A helical surface that mixes exposed charges with nonpolar side chains poses a problem of balance: a binder must cover the greasy parts while compensating every polar group it strips of water. Such a site is presented here to a nanobody by an Immunity protein 30 domain-containing protein from Bacillota.

Target sequence: MFKELDNLLSAETTVDSWYDDGCVIASEILSEFSSSDWDILSNQVLSKPIEWQRKIAYCLDNKCSVHELNILISLLSTNDEELFEICIDTLRSYSSQESKNMILDNPQILQRVNDLLPTASIPVRKMLEDFLAKIRS

Starting nanobody: QVQLVESGGGLVQPGGSLRLSCAASRSISSLFITGWYRQAPGKERESVASHYGEDITDYADSVKGRFTISRDNAKNTVYLQMNSLKPEDTAVYYCTTSKGLFGRLSWGQGTQVTVSS

Co-folded model of the target and the binder:
């Protein structure tokens, strides 16, 4: 299953085609992931091109599992501001106390969110503020 | 992915009111953006009202003070209360949603609103 995902994410697509069609296919592939597939993904995700990383980050709320959350937390170390924002947007789907605790165990995430707020565009700021409200509740 | 069904459109006199409803096929509390667009004949679609998260709303200048967007999470329904209606409000009104800031909007089929004497 990982190779199938890698082929999909490596394919040249438009942003619109990815959000409309590609992410649905990716979510179906991720639903079939074994523990071995998750280990391969965890070991390789940060070595993939930035567009590959942006594509998957949007889709990692399929089941909101610990596997998906660990990948998102790995991606949050990125220097790419768009990828960081996509990851935070995806994290807003995670509502369990376990997920919140895992996010809070990485305090640099909230620190970076707070650092972005003063200069964020209005839509991005609203998304970041919604994230902070949910994690603190 | 999200199925949206609008209702509550119709014919109304100028100065009248209508309440549009939009039933969603999944929990609207998990959706970041819910909103309404409209399209008059021969014109481009335009945003009318948007709800971001739980408590942030935004309105087109042409409808501020007359239209109110709201949600009922228990019924998975988004509303647009339209007061002091004008002939220029005549359009097909579309319910829209997105789970997050990134991604494309999902659209309903639309409901016709006609403001005429």
């Amino acid at each position: 299953m990982f190779k199938e995902l890698d082929n999909l994410l490596s394919a040249e697509t438009t942003v619109d085609s990815w959000y409309d069609d590609g992410c649905v296919i990716a979510s179906e592939i991720l639903s079939e992931f074994s523990s071995s597939d998750w280990d391969i993904l965890s070991n390789q995700v940060l070595s993939k091109p930035i567009e590959w990383q942006r594509k998957i980050a949007y889709c990692l709320d399929n089941k909101c599992s610990v596997h998906e959350l660990n990948i998102l937390i790995s991606l949050l170390s990125t220097n790419d501001e768009e990828l960081f924002e996509i990851c935070i947007d995806t994290l807003r789907s995670y509502s369990s106390q376990e997920s919140k605790n895992m996010i809070l165990d990485n305090p640099q995430i909230l620190q970076r969110v707070n650092d972005l707020l003063p200069t964020a565009s209005i839509p991005v700021r609203k998304m970041l503020e919604d994230f902070l409200a949910k994690i603190r509740s | 992915q999200v199925q949206l069904v609008e209702s509550g459109g119709g014919l109304v006199q100028p100065g009248g009111s209508l309440r549009l409803s939009c039933a969603a096929s999944r929990s609207i509390s998990s959706l970041f953006i819910t909103g309404w667009y409209r399209q008059a004949p021969g014109k481009e679609r335009e945003s009318v009202a948007s709800h971001y998260g739980e408590d942030i709303t935004d309105y087109a200048d042409s409808v501020k003070g007359r239209f109110t967007i709201s949600r009922d999470n228990a019924k998975n329904t988004v509303y647009l209360q339209m007061n002091s209606l004008k002939p220029e409000d005549t359009a097909v009104y579309y319910c829209t949603t997105s789970k997050g800031l990134f991604g494309r909007l999902s659209w309903g089929q639309g409901t016709q609103v006609t403001v005429s004497s």

Numbering is sequential along each chain and follows no antibody convention. All structures and effects come from computation, and none has been measured by experiment. Each variant is built on the running best, initially the starting nanobody, and compared with it.

The first variant is Gly103Ile + Arg104Tyr, in the binder's CDR3 loop. The glycine grazes target Tyr19 and Tyr58, while the arginine forms salt bridges with target Asp16 and Asp20. Computed binding goes down. No reliable complex emerges, so crowding at 103 and lost charge pairing are only possible causes.

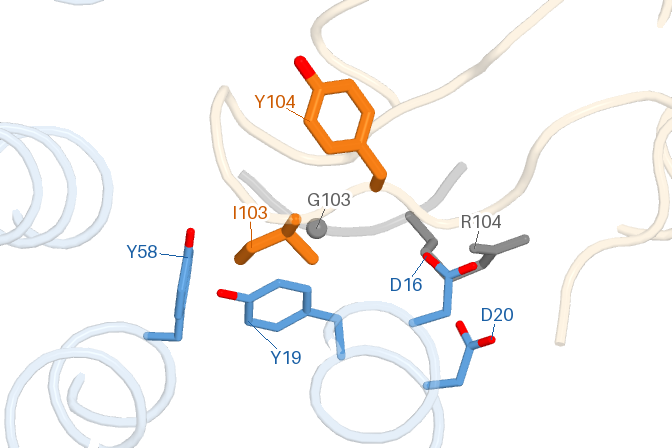
Arg104Tyr and Gly103Ile near target Asp16, Tyr19, Asp20 and Tyr58, with old side chains gray, new ones orange and target residues blue. Only one of the repeated predictions is pictured each time, with dashes for its possible hydrogen bonds; only those that persist from model to model count as bonds in the text.

In Gly100Pro + Phe102Tyr, the glycine lightly touches target Asp89 and Arg92. The phenylalanine rests on target Glu85, Ile86 and Asp89, with a backbone hydrogen bond to the last. The variant is inferior by the score, and its placement is uncertain. Proline may distort the loop, or the added hydroxyl may lack a partner.

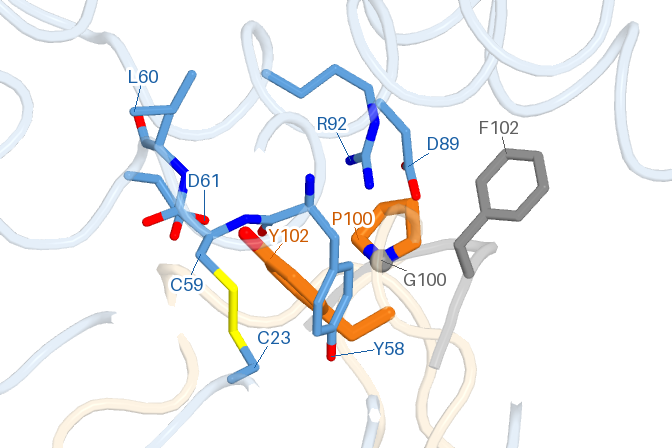
Phe102Tyr and Gly100Pro laid onto the earlier pose, near target Tyr58, Asp61, Asp89 and Arg92.

Ile56Val + Arg104Pro shortens a CDR2 side chain lying against target Lys126 and removes the arginine paired with target Asp16 and Asp20. The predicted effect is positive, and this becomes the running best. Val56 keeps the lysine contact, while Pro104 meets target Tyr19. The salt bridges are thus dispensable in this combination, perhaps because proline stiffens the loop and offers nonpolar surface to an aromatic ring.

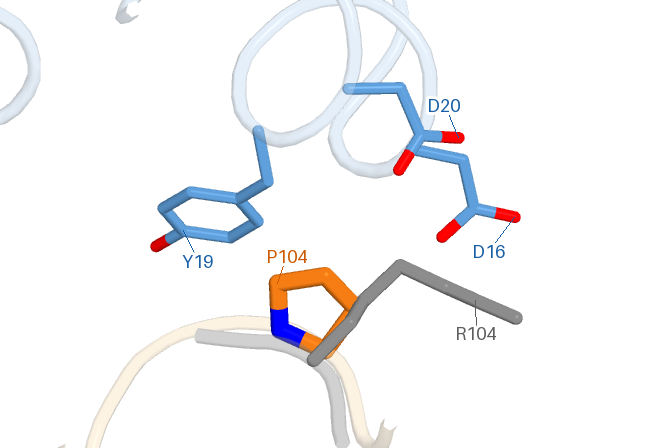
Arg104Pro beside target Asp16, Tyr19 and Asp20.

Tyr52Phe + Lys99Glu + Leu101Ser alters a tyrosine touching target Pro123 and Lys126 and a lysine paired with target Asp61. The leucine covers target Pro123, Val124 and Met127, and its backbone hydrogen-bonds to Asp89. Computed binding goes down sharply, leaving no dependable pose. Plausibly, glutamate repels Asp61 and serine leaves the nonpolar patch uncovered.

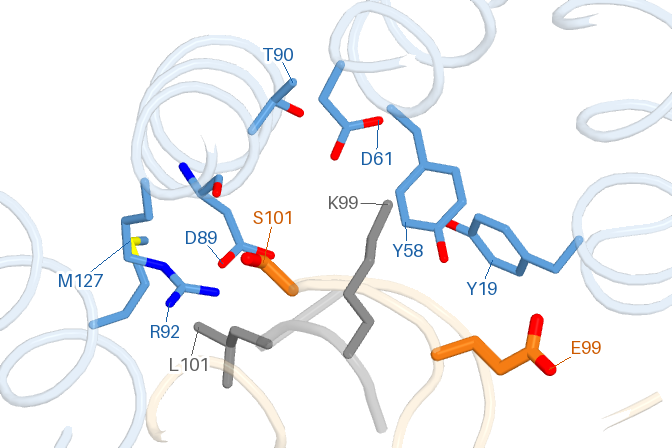
Leu101Ser and Lys99Glu laid onto the earlier pose, near target Asp61, Asp89 and Met127.

Leu101Tyr + Gly103Gln enlarges both that leucine and the glycine near target Tyr19 and Tyr58. By the score, the result is far inferior. The binder cannot be placed with confidence, though excess bulk at either position is a reasonable suspicion.

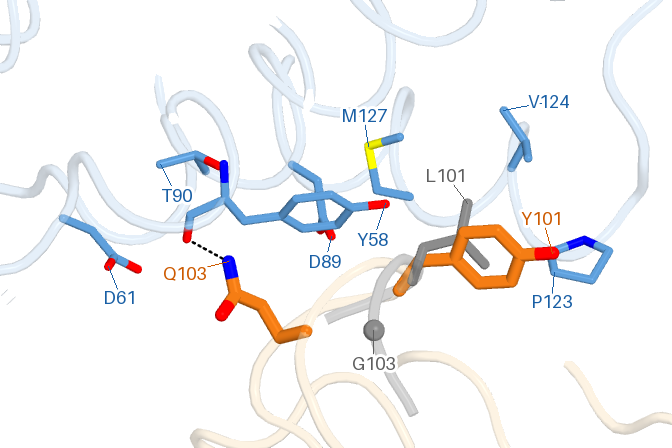
Leu101Tyr and Gly103Gln with target Tyr58, Pro123, Val124 and Met127.

Phe32Tyr + Val56Asn changes the CDR1 ring lying on target Arg92, Lys126 and Met127, along with the valine against Lys126. The predicted effect is negative, and the geometry is unresolved. Both substitutions add polar groups at packing contacts, where shedding water may be costly.

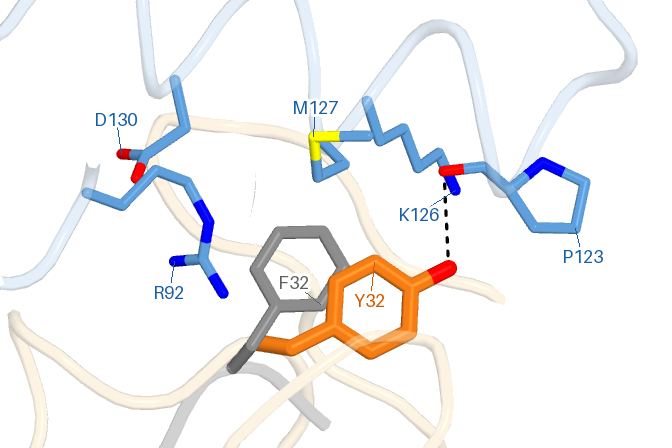
Phe32Tyr among target Arg92, Lys126, Met127 and Asp130.

Gly53Lys + Gly100Ser replaces one glycine with no steady target contact and another that skims target Asp89 and Arg92. Computed binding goes down. With no trustworthy pose, the contacts offer no explanation.

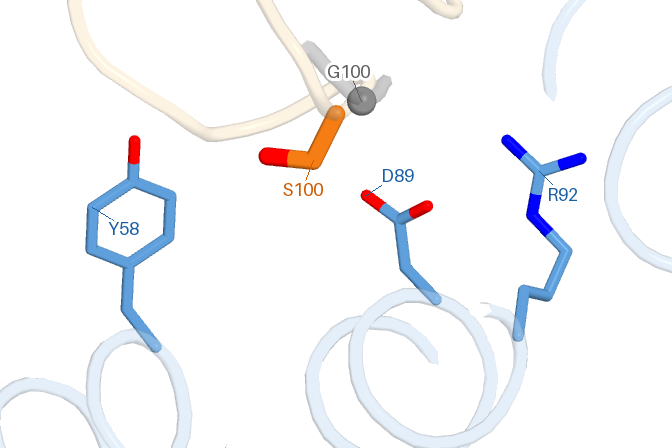
Gly100Ser near target Tyr58, Asp89 and Arg92.

Lys99Ile + Gly100Leu + Leu101Thr rewrites the stretch that pairs with target Asp61, passes Asp89 and covers the patch around Val124. The predicted effect is strongly negative, and no convincing complex forms. Losing the charge and shrinking the leucine probably both cost something, but neither can be separated from the added bulk at 100.

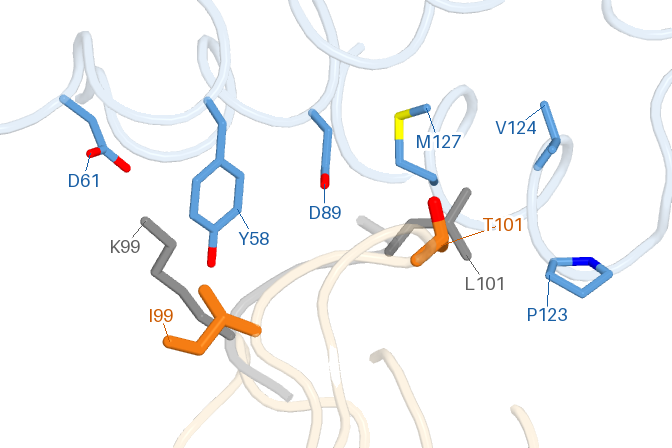
Leu101Thr and Lys99Ile laid onto the earlier pose, near target Asp61, Pro123, Val124 and Met127.

Glu54Asp + Asp58Glu changes the lengths of two CDR2 acids, neither in steady contact with the target. The variant is far superior by the score and becomes the running best. Asp54 forms a salt bridge with target Lys126, and binder Glu58 and Tyr52 both gain contact with target Ile122. Since charge is unchanged, the benefit probably comes from better reach and fit, although neither substitution is tested alone.

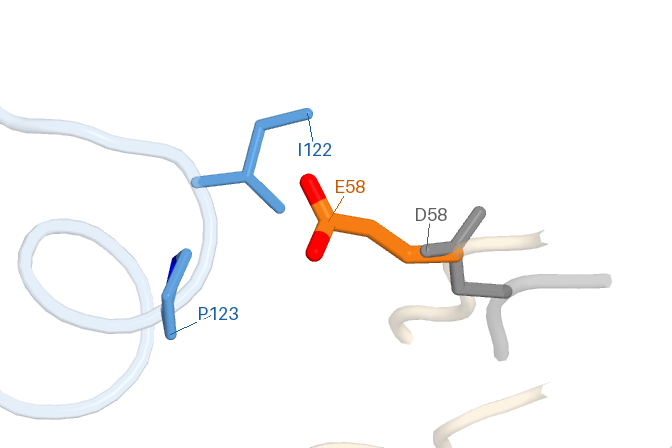
Asp58Glu beside target Ile122 and Pro123.

Glu58Arg + Gly100Arg replaces the glutamate on target Ile122 and the glycine near target Asp89 and Arg92. Computed binding goes down. Arg58 still touches Ile122, and Arg100 gains a salt bridge to target Asp61 and hydrogen bonds to target Thr90 and the Tyr58 backbone. However, binder Tyr52 loses contact with Ile122 and Lys126, suggesting that the new polar bonds do not repay the disturbed packing.

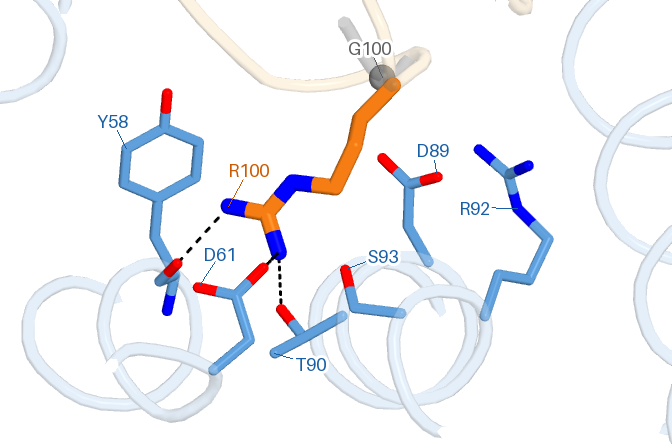
Gly100Arg with target Tyr58, Asp61, Asp89 and Thr90.

Thr34Leu + Gly100Ser + Gly103Ala involves a threonine without steady target contact and the glycines that brush target Asp89 and Tyr19, respectively. This variant is inferior by the score. Ala103 settles against Tyr19 and binder Pro104 reaches target Asp16, but binder Leu101 and Phe102 lose their backbone hydrogen bonds to Asp89. Even small side chains may push this loop out of register.

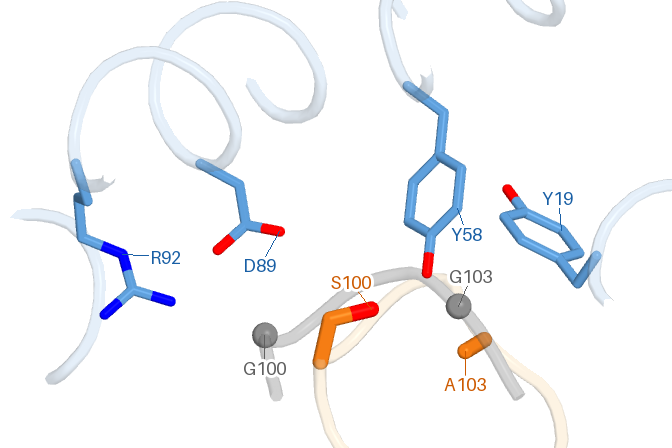
Gly103Ala and Gly100Ser near target Tyr19, Tyr58, Asp89 and Arg92.

Leu31Phe + Ser98Ala + Leu105Arg changes only residues that lack steady contact with the target. Computed binding goes up, and all three are carried forward. The new side chains make no steady contact either, but binder Pro104 now also lies against target Tyr58. An indirect adjustment of loop shape is possible, though the contacts do not reveal which substitution matters.

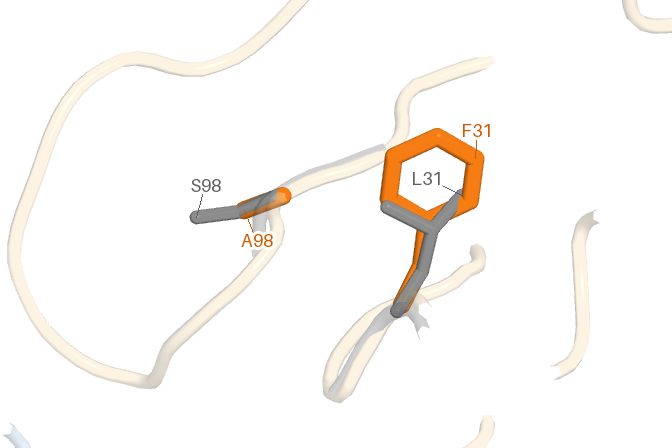
Leu31Phe and Ser98Ala, with no target residue close enough to be drawn.

Gly53Glu + Glu58Asp replaces a glycine now grazing target Lys126 and Asp130 and shortens the glutamate on target Ile122. The predicted effect is negative and large, with no secure pose. The added acid may repel Asp130, and aspartate at 58 may again fall short of Ile122.

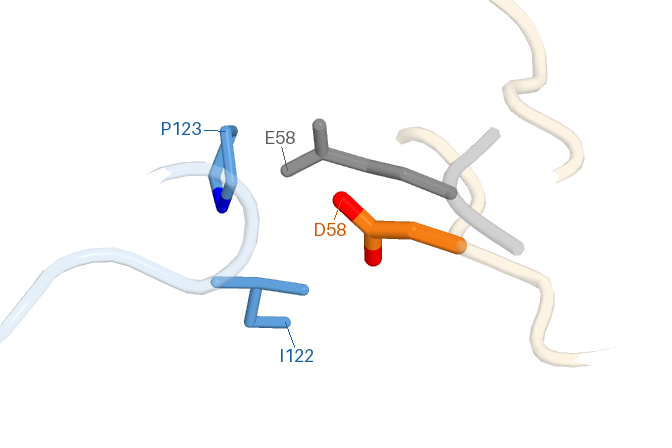
Glu58Asp beside target Ile122 and Pro123.

Val56Arg + Pro104Thr exchanges the valine against target Lys126 and the proline against target Tyr19 and Tyr58. Computed binding goes down steeply. The arrangement is uncertain, but arginine would bring like charge toward the lysine, and threonine would give up proline's rigidity.

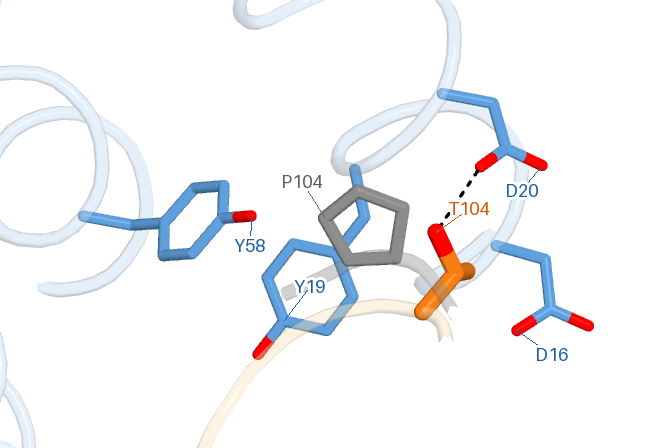
Pro104Thr with target Asp16, Tyr19, Asp20 and Tyr58.

Phe32Glu + Gly53Pro + Gly103Leu replaces the ring on target Arg92, Lys126 and Met127, together with the glycines near target Asp130 and Tyr19. The variant is far inferior by the score and has no well-defined pose. Lost aromatic packing and strained loops are both plausible causes.

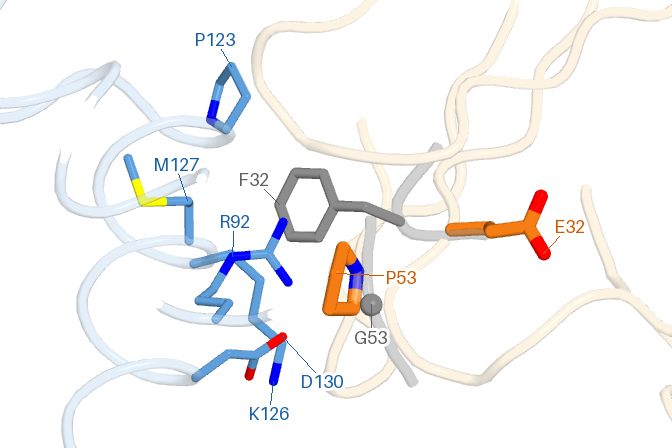
Phe32Glu and Gly53Pro laid onto the earlier pose, near target Arg92, Lys126, Met127 and Asp130.

Gly53Thr + Val56Tyr + Gly103Arg enlarges two residues beside target Lys126 and the glycine near target Tyr19 and Tyr58. The predicted effect is strongly negative. Tyr56 touches target Ile122 and Lys126, while Arg103 pairs with target Asp61 and hydrogen-bonds to the Tyr58 backbone. Meanwhile, binder Asp55 loses a salt bridge to Lys126, and binder Asp54 approaches target Glu129. Poorer charge matching around CDR2 may outweigh the gains.

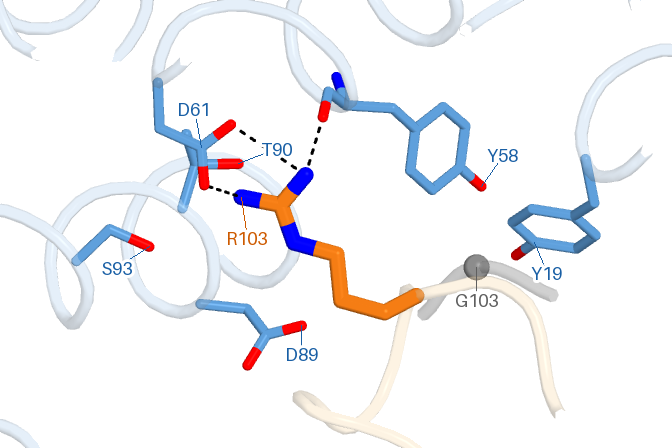
Gly103Arg with target Tyr19, Tyr58, Asp61 and Asp89.

Phe32Val + Tyr52Phe + Glu58Met alters the ring on target Arg92, Lys126 and Met127, the tyrosine on target Ile122, Pro123 and Lys126, and the glutamate on Ile122. Computed binding goes down greatly, and the binder finds no reliable position. Valine may be too small to replace the ring, although the lost hydroxyl and carboxylate could also contribute.

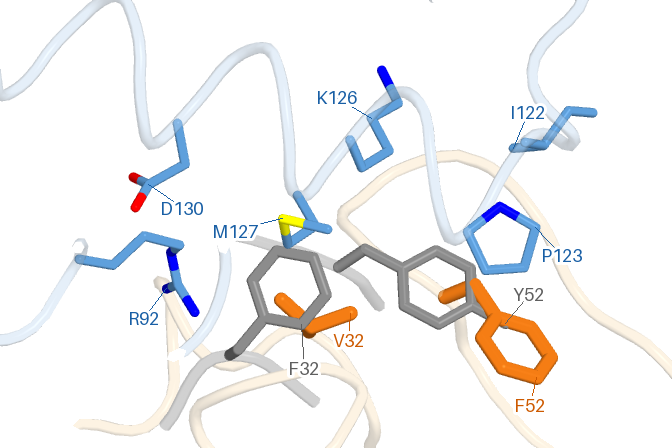
Phe32Val and Tyr52Phe among target Arg92, Ile122, Pro123, Lys126 and Met127.

The best design overall is Leu31Phe + Glu54Asp + Ile56Val + Asp58Glu + Ser98Ala + Arg104Pro + Leu105Arg. It is far superior to the start by the score, and its interface is predicted with confidence.

Final sequence: QVQLVESGGGLVQPGGSLRLSCAASRSISSFFITGWYRQAPGKERESVASHYGDDVTEYADSVKGRFTISRDNAKNTVYLQMNSLKPEDTAVYYCTTAKGLFGPRSWGQGTQVTVSS

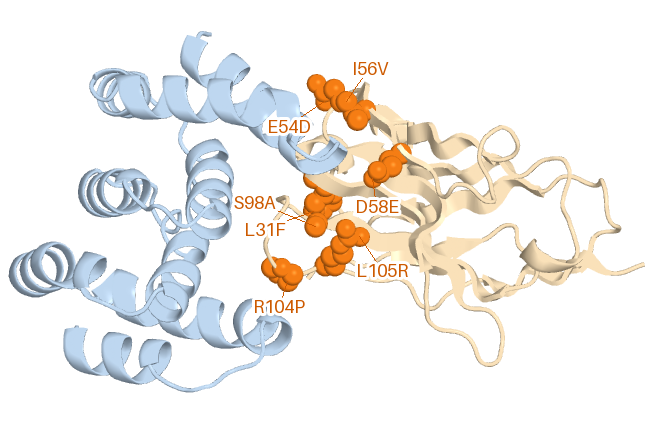
The whole final complex, with the target pale blue, the binder pale orange and side chains that differ from the start as orange spheres.

The predictions favor a binder that covers the target helix from Ile122 to Met127 with aromatic rings at 32 and 52, a compact nonpolar side chain at 56 and leucine at 101. Glutamate at 58 reaches target Ile122, and a CDR2 aspartate pairs with target Lys126 (Asp54 when first introduced, Asp55 in the final model). In CDR3, Phe102 lies on target Glu85, Ile86 and Asp89, the backbone at 101 and 102 hydrogen-bonds to Asp89, and Pro104 meets target Tyr19 and Tyr58.

Because substitutions always come in groups, the cautions for single positions are inferences. The predictions favor keeping binder Lys99 and the glycines at 53, 100 and 103, and avoiding polar or differently sized replacements for Phe32 and Leu101, as well as polar or bulky ones at 56. They also disfavor arginines that win new salt bridges in variants where existing packing or charge pairing is lost.